# Editing a minibinder against CheY

The target is the two-component system chemotaxis family response regulator CheY, from a Nitrospirota bacterium.

Target sequence: MARFMIVDDSIFQRKTLEKMIVQMGWEVVAEASNGREAVERYPNSKPDLVLMDLVMPEMEGIEAVEKILELDKSAKIVVVSSMGYDEIVNKAMSLGAKQFISKPVNLGHAANIIKTVLEEGI

Starting binder sequence: SNEVKALIDEIEMMIKNIKYFDVDELREFAEEWKRKFEKVAKEDGEDLDKYIELLERMLEAIDEGGDNFKEDVADIAKEILDIYRKNQ

Folding the sequences together gives this model.
């Protein structure tokens, strides 16, 4: 059963992603509303994948990606971003994020991207 | 603004998925949306009073909890979307 961390400052977004994760037979093991909380909670929650919103504050999301990968070079991070942040998505990918999901989130498409990322590197 | 558009997109997605949310979830969403519209209005000097007023009405509909409260919530949300689209 795959284990997820959700990082987004929107209660609506976190709850919507949680419902998709549970519907897929996966588990949410941690939530964070900002990058600092995500970095603090990552080591003990031991997620298989992190869903990381970059919009909240933009640099804090990028810093969280970088710091999590410093803590765990095998971390699987999928970034979630609006179309207006192409440069920040490119930065996250260059730091080692595995994929991105555009907002507004299409839950079926998101589930397929996540599934593909989970199957990598085993 | 981009922040207003992001809030509108969430409200639109809530309408499409409203049957999957319970009364407590809908209340949390509406409370957070109201706070975020208020924050944007304060920071940008943008007049968002109509959205804030409609979100107050949405919270009232949720708190009254009539048999059709989700229809009332959805109708108010559609009004929010209509105002946004008219201003684009």

All structures and binding outcomes here are computational estimates, and none has been measured.

## The binder's helices and loop at target Ser10 to Lys19

Once Glu10 to Lys, Glu25 to Lys and Phe29 to Met are in the binder, predicted affinity is far lower than for the starting design, our first running best. Originally, binder Glu10 hydrogen-bonds to target Ser10, Glu25 forms a salt bridge with target Lys19, and Phe29 rests against target Ile11, Phe12 and Lys15. The mutant cannot be placed reliably on the target. The charge reversals are plausible causes, though the edits are not separated here.

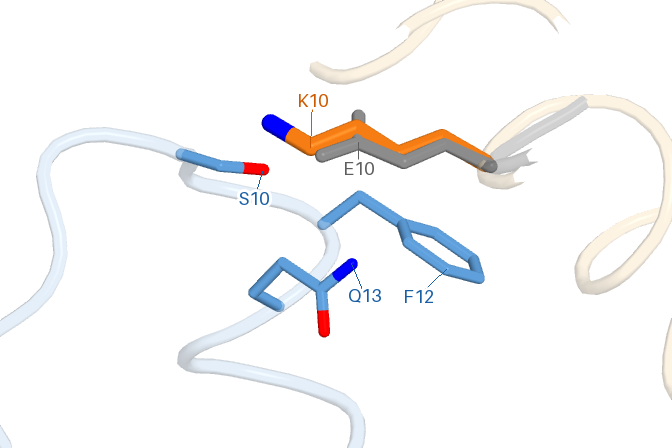
Binder Glu10 to Lys, overlaid on the earlier pose, with the old side chain gray, the new one orange, and target Ser10, Phe12 and Gln13 blue. Here and below, any dashes link polar atoms that lie close in one sampled model; a bond that most other predictions lack is treated as absent in the text.

When it comes to Phe21 to Arg, in the binder's loop, modelled binding gets much worse. The phenyl ring lies against target Phe12 and Lys19, whereas the arginine mutant has no dependable pose. Arginine probably gives up nonpolar contact while bringing a positive charge close to a lysine.

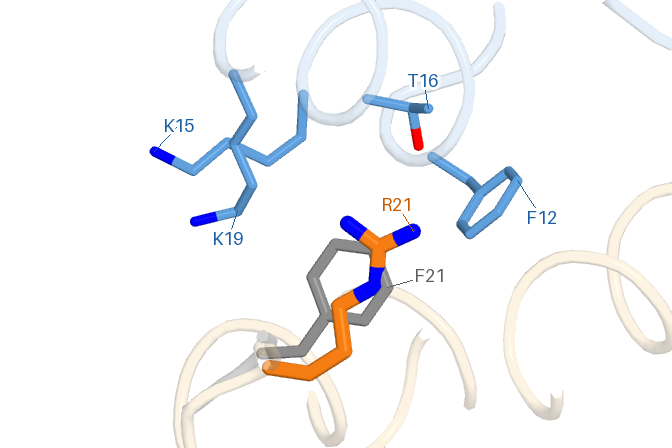
Binder Phe21 to Arg, overlaid on the earlier pose, with target Phe12, Lys15, Thr16 and Lys19.

Under Glu10 to Ile and Phe29 to Arg, the interface is expected to become far weaker. No trustworthy complex emerges. Isoleucine's side chain cannot hydrogen-bond to target Ser10, and arginine puts a charge where a ring met target Ile11 and Phe12, so either edit could be responsible.

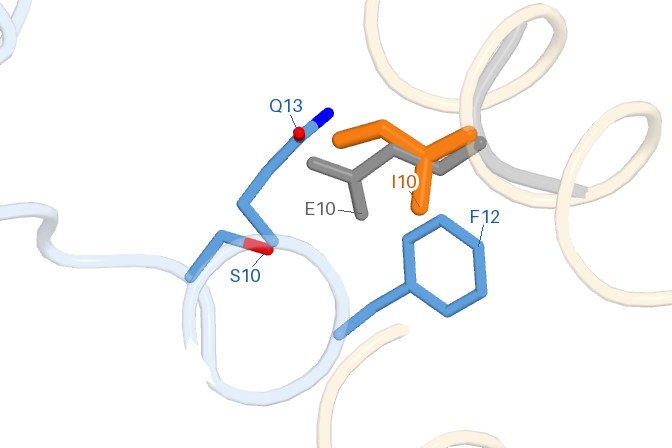
Binder Glu10 to Ile, overlaid on the earlier pose, with target Ser10, Phe12 and Gln13.

Predicted binding, given Lys36 to Ala in the binder's second helix, drops sharply. The lysine only grazes target Asp9 and Ser10, and alanine makes no lasting contact. Yet the binder shifts: its Phe21 leaves target Phe12, and its Tyr20 loses a backbone hydrogen bond to target Lys19. The lysine's own contacts do not explain so large an effect.

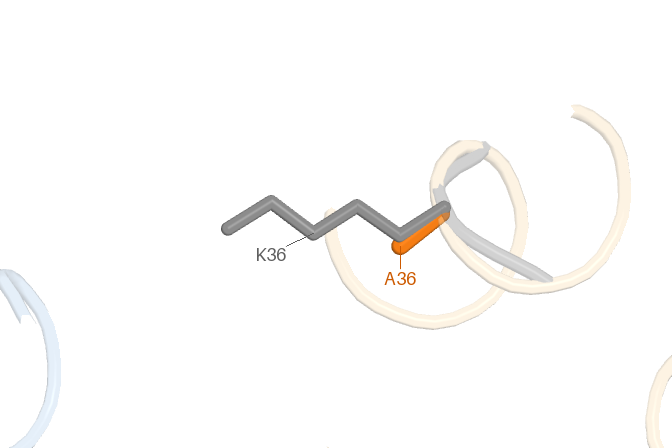
Binder Lys36 to Ala, with the old binder overlaid on the new pose and no target residue near enough to draw.

Glu25 to Lys, Glu32 to Lys and Lys36 to Arg together are predicted to be strongly affinity-reducing. In the running best, binder Glu32 touches target Ser10 and Ile11 and hydrogen-bonds to the Ile11 backbone. The mutant's placement is uncertain, but lysine can neither accept that bond nor replace binder Glu25 as a salt-bridge partner for target Lys19.

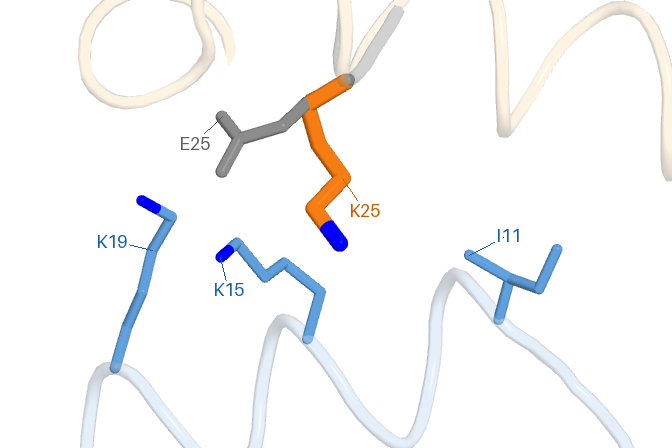
Binder Glu25 to Lys, overlaid on the earlier pose, with target Ile11, Lys15 and Lys19.

With Glu10 to Lys alone, the binder is expected to bind far less avidly. Glutamate here, on the first helix, bonds to target Ser10 and lies against target Phe12 and Gln13; with lysine, no convincing pose remains. This suggests that the site prefers a hydrogen-bond acceptor, a negative charge, or both.

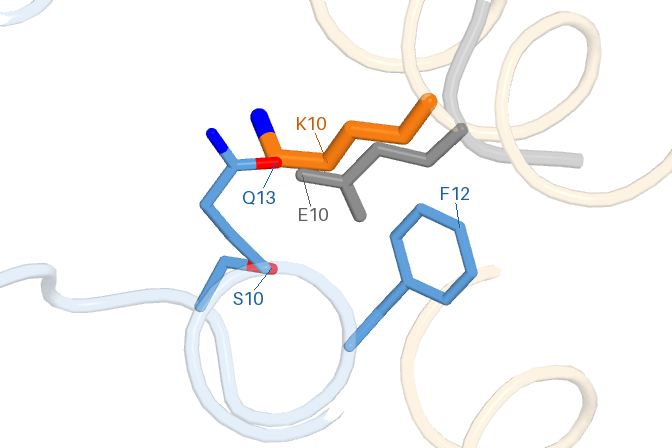
Binder Glu10 to Lys, with target Ser10, Phe12 and Gln13.

## Around target Ile11 and Phe12

Once Met13 to Gln and Trp33 to Phe are in the sequence, computed affinity is lower. Binder Met13 touches target Phe12, Val105 and Leu107. Glutamine trades Leu107 for target Pro104 and adds hydrogen bonds to target Gln13 and the Val105 backbone, while the smaller ring at 33 still meets target Phe12. Elsewhere, binder Phe29 loses target Ile11, and binder Glu10 comes near the like-charged target Asp8. These costs may outweigh the new bonds.

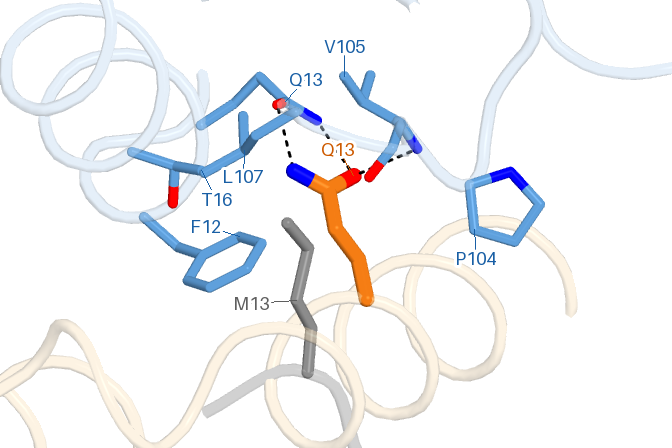
Binder Met13 to Gln, with target Phe12, Gln13, Pro104, Val105 and Leu107.

As for Met14 to Glu with Glu32 to Asp, predicted binding gets much worse. Binder Met14 sits against target Phe12, and Glu32 bonds to the target Ile11 backbone; the mutant has no reliable placement. Burying a carboxylate beside a phenyl ring is probably costly, although the shorter acid at 32 may contribute.

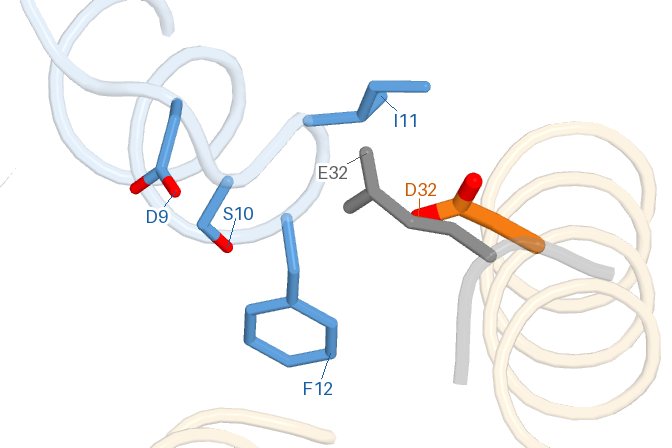
Binder Glu32 to Asp, with target Asp9, Ser10, Ile11 and Phe12.

Under Met14 to Val and Lys36 to Leu, the modelled interface becomes far weaker. The binder moves, and its positions 13 and 14 both lose target Phe12. Valine merely brushes target Thr16, and leucine hardly reaches target Phe12. Removing Lys36 may again be the trouble, but a short, branched valine could also be a poor substitute for methionine.

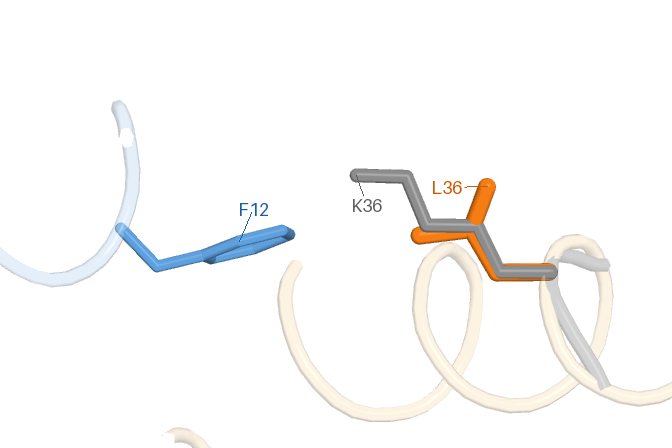
Binder Lys36 to Leu, with the old binder overlaid on the new pose, beside target Phe12.

Computed binding, given Glu32 to Thr alone, drops steeply. Threonine keeps no consistent contact with the target, so the hydrogen bond to the target Ile11 backbone disappears. The pose changes, and binder Met14 and Phe21 come off target Phe12. A carboxylate at 32 seems to help hold the binder in register.

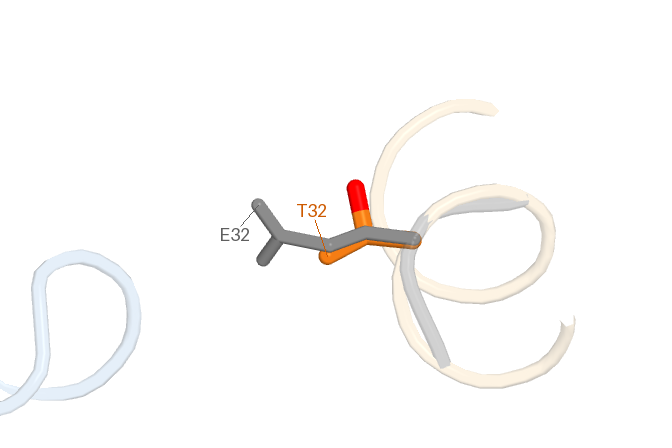
Binder Glu32 to Thr, with the old binder overlaid on the new pose and no target residue near enough to draw.

## The binder's first helix at target Lys19 and Phe12

The prediction for Tyr20 to Leu is affinity-enhancing, and this mutant becomes the running best. Binder Tyr20 contacts target Lys19 only through a backbone hydrogen bond. Leucine keeps that bond and also nestles against the lysine. Lysine has a long hydrocarbon stem beneath its charge, which probably explains why an aliphatic neighbour suits it.

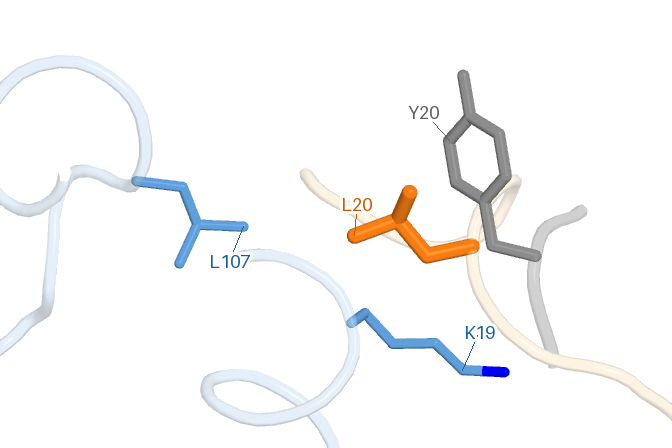
Binder Tyr20 to Leu, with target Lys19 and Leu107.

With Met14 to Leu, the binder is predicted to bind about as before. Both side chains rest on target Phe12, so one nonpolar residue apparently stands in for another of similar size. The running best keeps Met14.

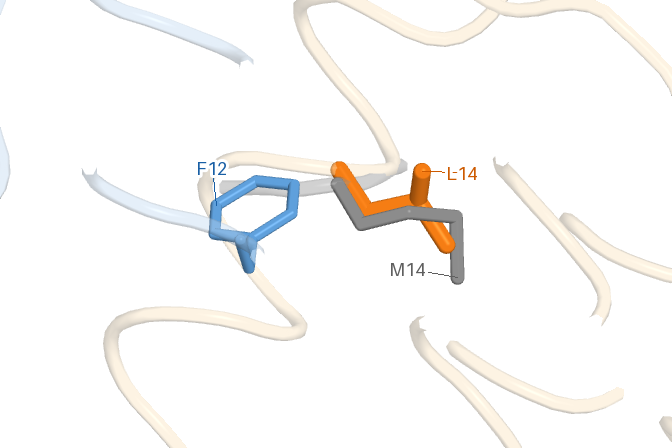
Binder Met14 to Leu, with target Phe12.

## The binder's second helix at target Ile11 and Lys15

Once Glu28 to Arg, Phe29 to Tyr and Glu32 to Asp are in place, expected affinity is lower. All three binder positions touch target Ile11 in the running best, and none does so steadily afterwards. Tyrosine retains only target Phe12, and binder Glu25 loses its packing against target Lys15. The second helix appears to loosen, though no single edit can be blamed.

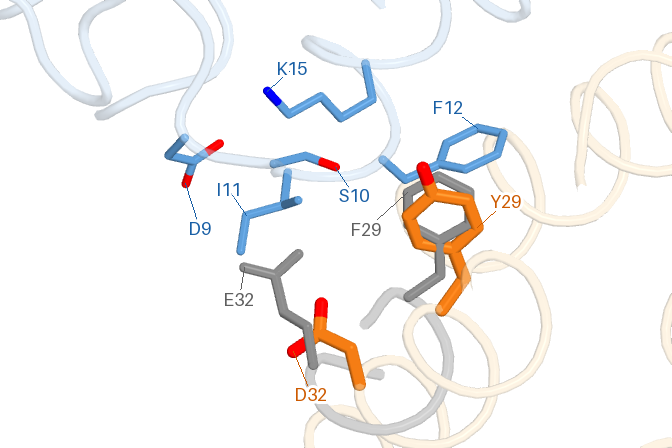
Binder Phe29 to Tyr and Glu32 to Asp, with target Asp9, Ser10, Ile11, Phe12 and Lys15.

When it comes to Asn17 to Leu, Glu25 to Asp and Phe29 to Ile, modelled binding gets better, and all three join Leu20 in the running best. Binder Leu17 settles against target Leu107, which asparagine scarcely reached. Asp25 keeps the salt bridges that Glu25 makes in the previous design with target Lys15 and Lys19, and Ile29 holds target Phe12 and Lys15 but not Ile11.

Elsewhere, binder Glu28 gains a salt bridge to target Lys15, and Lys36 a hydrogen bond to the target Asp9 backbone, while binder Leu20 loses its backbone bond. The benefit may come from better charge pairing and new nonpolar contact, and it belongs to the edits as a group.

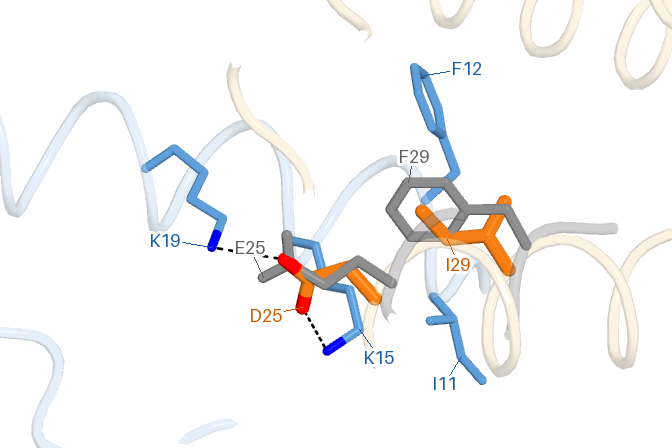
Binder Phe29 to Ile and Glu25 to Asp, with target Ile11, Phe12, Lys15 and Lys19.

Under Leu20 to Asp and Glu28 to Trp, the predicted interface becomes much weaker. Aspartate only skims target Lys19, where leucine made close contact. Tryptophan lies against target Ile11 and Lys15 but forfeits the salt bridge, and binder Phe21 and Ile29 both lose target Lys15. An opposite charge at 20 and more bulk at 28 apparently cannot make up for these losses.

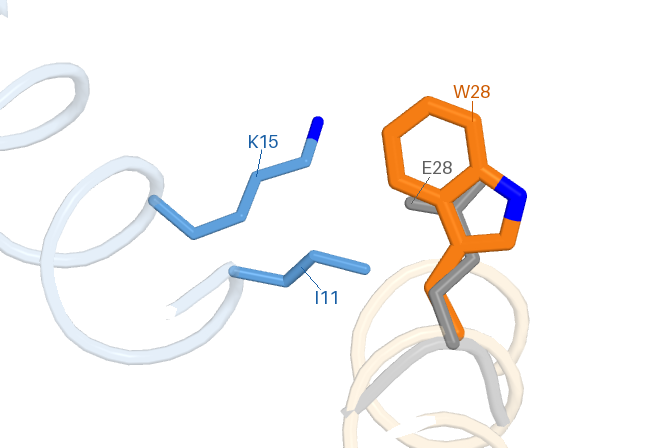
Binder Glu28 to Trp, with target Ile11 and Lys15.

Expected binding, given Met14 to Gln and Glu32 to Asp, stays roughly level, and neither edit is kept. Glutamine still meets target Phe12, and aspartate preserves both the contact with target Ile11 and the bond to its backbone. The shorter acid can therefore reach in this setting, which suggests that its fit depends on its neighbours.

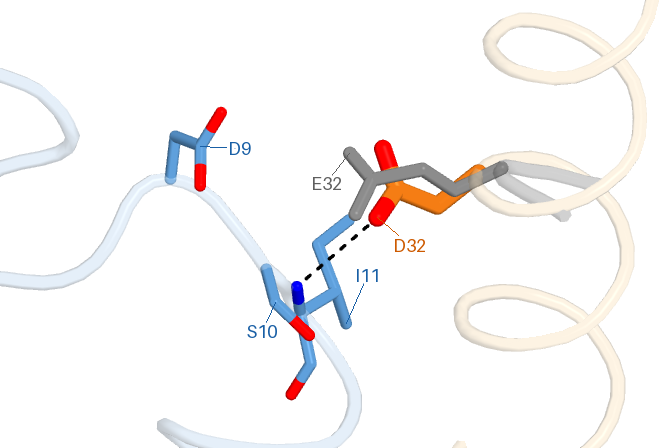
Binder Glu32 to Asp, with target Asp9, Ser10 and Ile11.

## From target Ser10 across to Pro104 and Val105

Glu10 to Arg, Asp25 to Glu and Ile29 to Leu are together computed to be strongly affinity-reducing. No reliable pose is found. The edits at 25 and 29 are chemically mild, so suspicion falls on arginine, which replaces the acid bonded to target Ser10. That inference agrees with the earlier result for lysine at binder position 10.

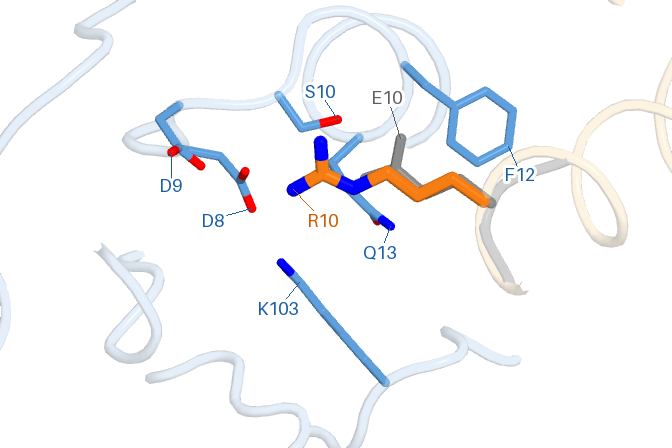
Binder Glu10 to Arg, overlaid on the earlier pose, with target Asp8, Asp9, Ser10, Phe12, Gln13 and Lys103.

With Ile29 to Lys and Glu32 to Thr, the binder is predicted to bind far less avidly. Its position on the target is unresolved. Lysine would put a positive charge where isoleucine meets target Phe12 and Lys15, and threonine removes the carboxylate bonded to the target Ile11 backbone. Both could hurt.

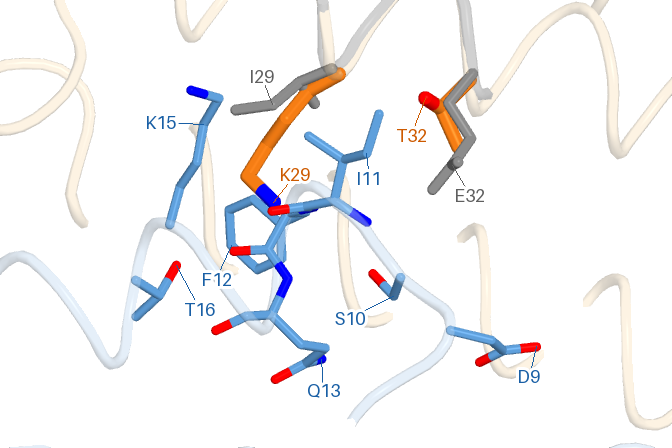
Binder Ile29 to Lys and Glu32 to Thr, overlaid on the earlier pose, with target residues including Ile11, Phe12 and Lys15.

Once Met13 to Gln and Glu32 to Asp are in the sequence, predicted affinity is higher, and both are carried forward. Binder Met13 lies against target Phe12 and Val105; glutamine keeps Phe12, adds target Pro104 and hydrogen-bonds to the Val105 backbone. Binder Asp32 retains its hold on target Ile11, although binder Leu17 loses target Leu107. The new backbone bond is a plausible source of the gain, but neither edit is tested alone, and both also appear in mutants that fare worse.

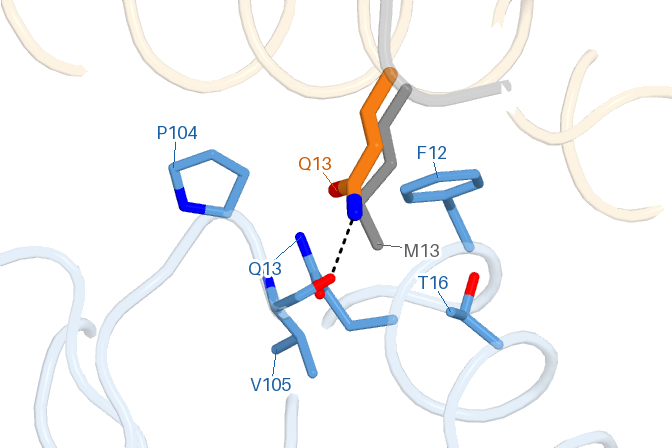
Binder Met13 to Gln, with target Phe12, Gln13, Thr16, Pro104 and Val105.

## The whole interface

This last mutant is the best overall, with a confidently modelled interface and far better predicted binding than the start. It carries Met13 to Gln, Asn17 to Leu, Tyr20 to Leu, Glu25 to Asp, Phe29 to Ile and Glu32 to Asp.

Final binder sequence: SNEVKALIDEIEQMIKLIKLFDVDDLREIAEDWKRKFEKVAKEDGEDLDKYIELLERMLEAIDEGGDNFKEDVADIAKEILDIYRKNQ

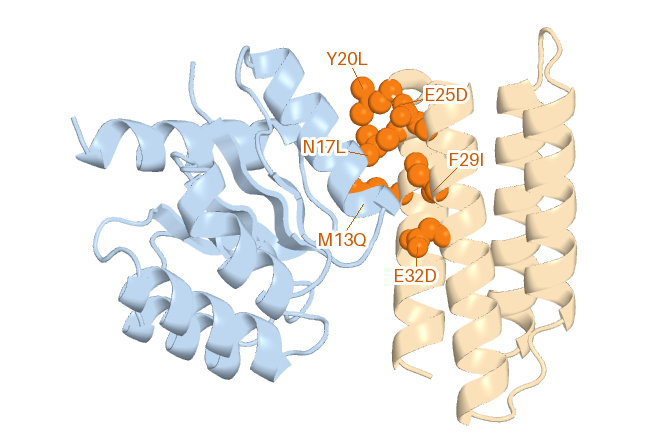
The final complex, with the target pale blue, the binder pale orange, and side chains that differ from the start as orange spheres.

The predictions favor a binder that surrounds target Phe12 with largely nonpolar side chains, here Met14, Phe21, Ile29 and Trp33. Position 14 also tolerates leucine, or glutamine alongside Asp32. Around this core they favor hydrogen bonds: binder Glu10 to target Ser10, and binder Gln13, an acid at 32 and Lys36 to the backbones of target Val105, Ile11 and Asp9, respectively. Target Lys15 and Lys19 are best met by acids at binder positions 25 and 28, with leucine at 20 lying against Lys19.

Single edits argue against lysine at binder position 10, arginine at 21, threonine at 32 and alanine at 36. Combined edits suggest, less firmly, avoiding charge at 14 or 29, a positive residue at 25, aspartate at 20 and loss of the acid at 28.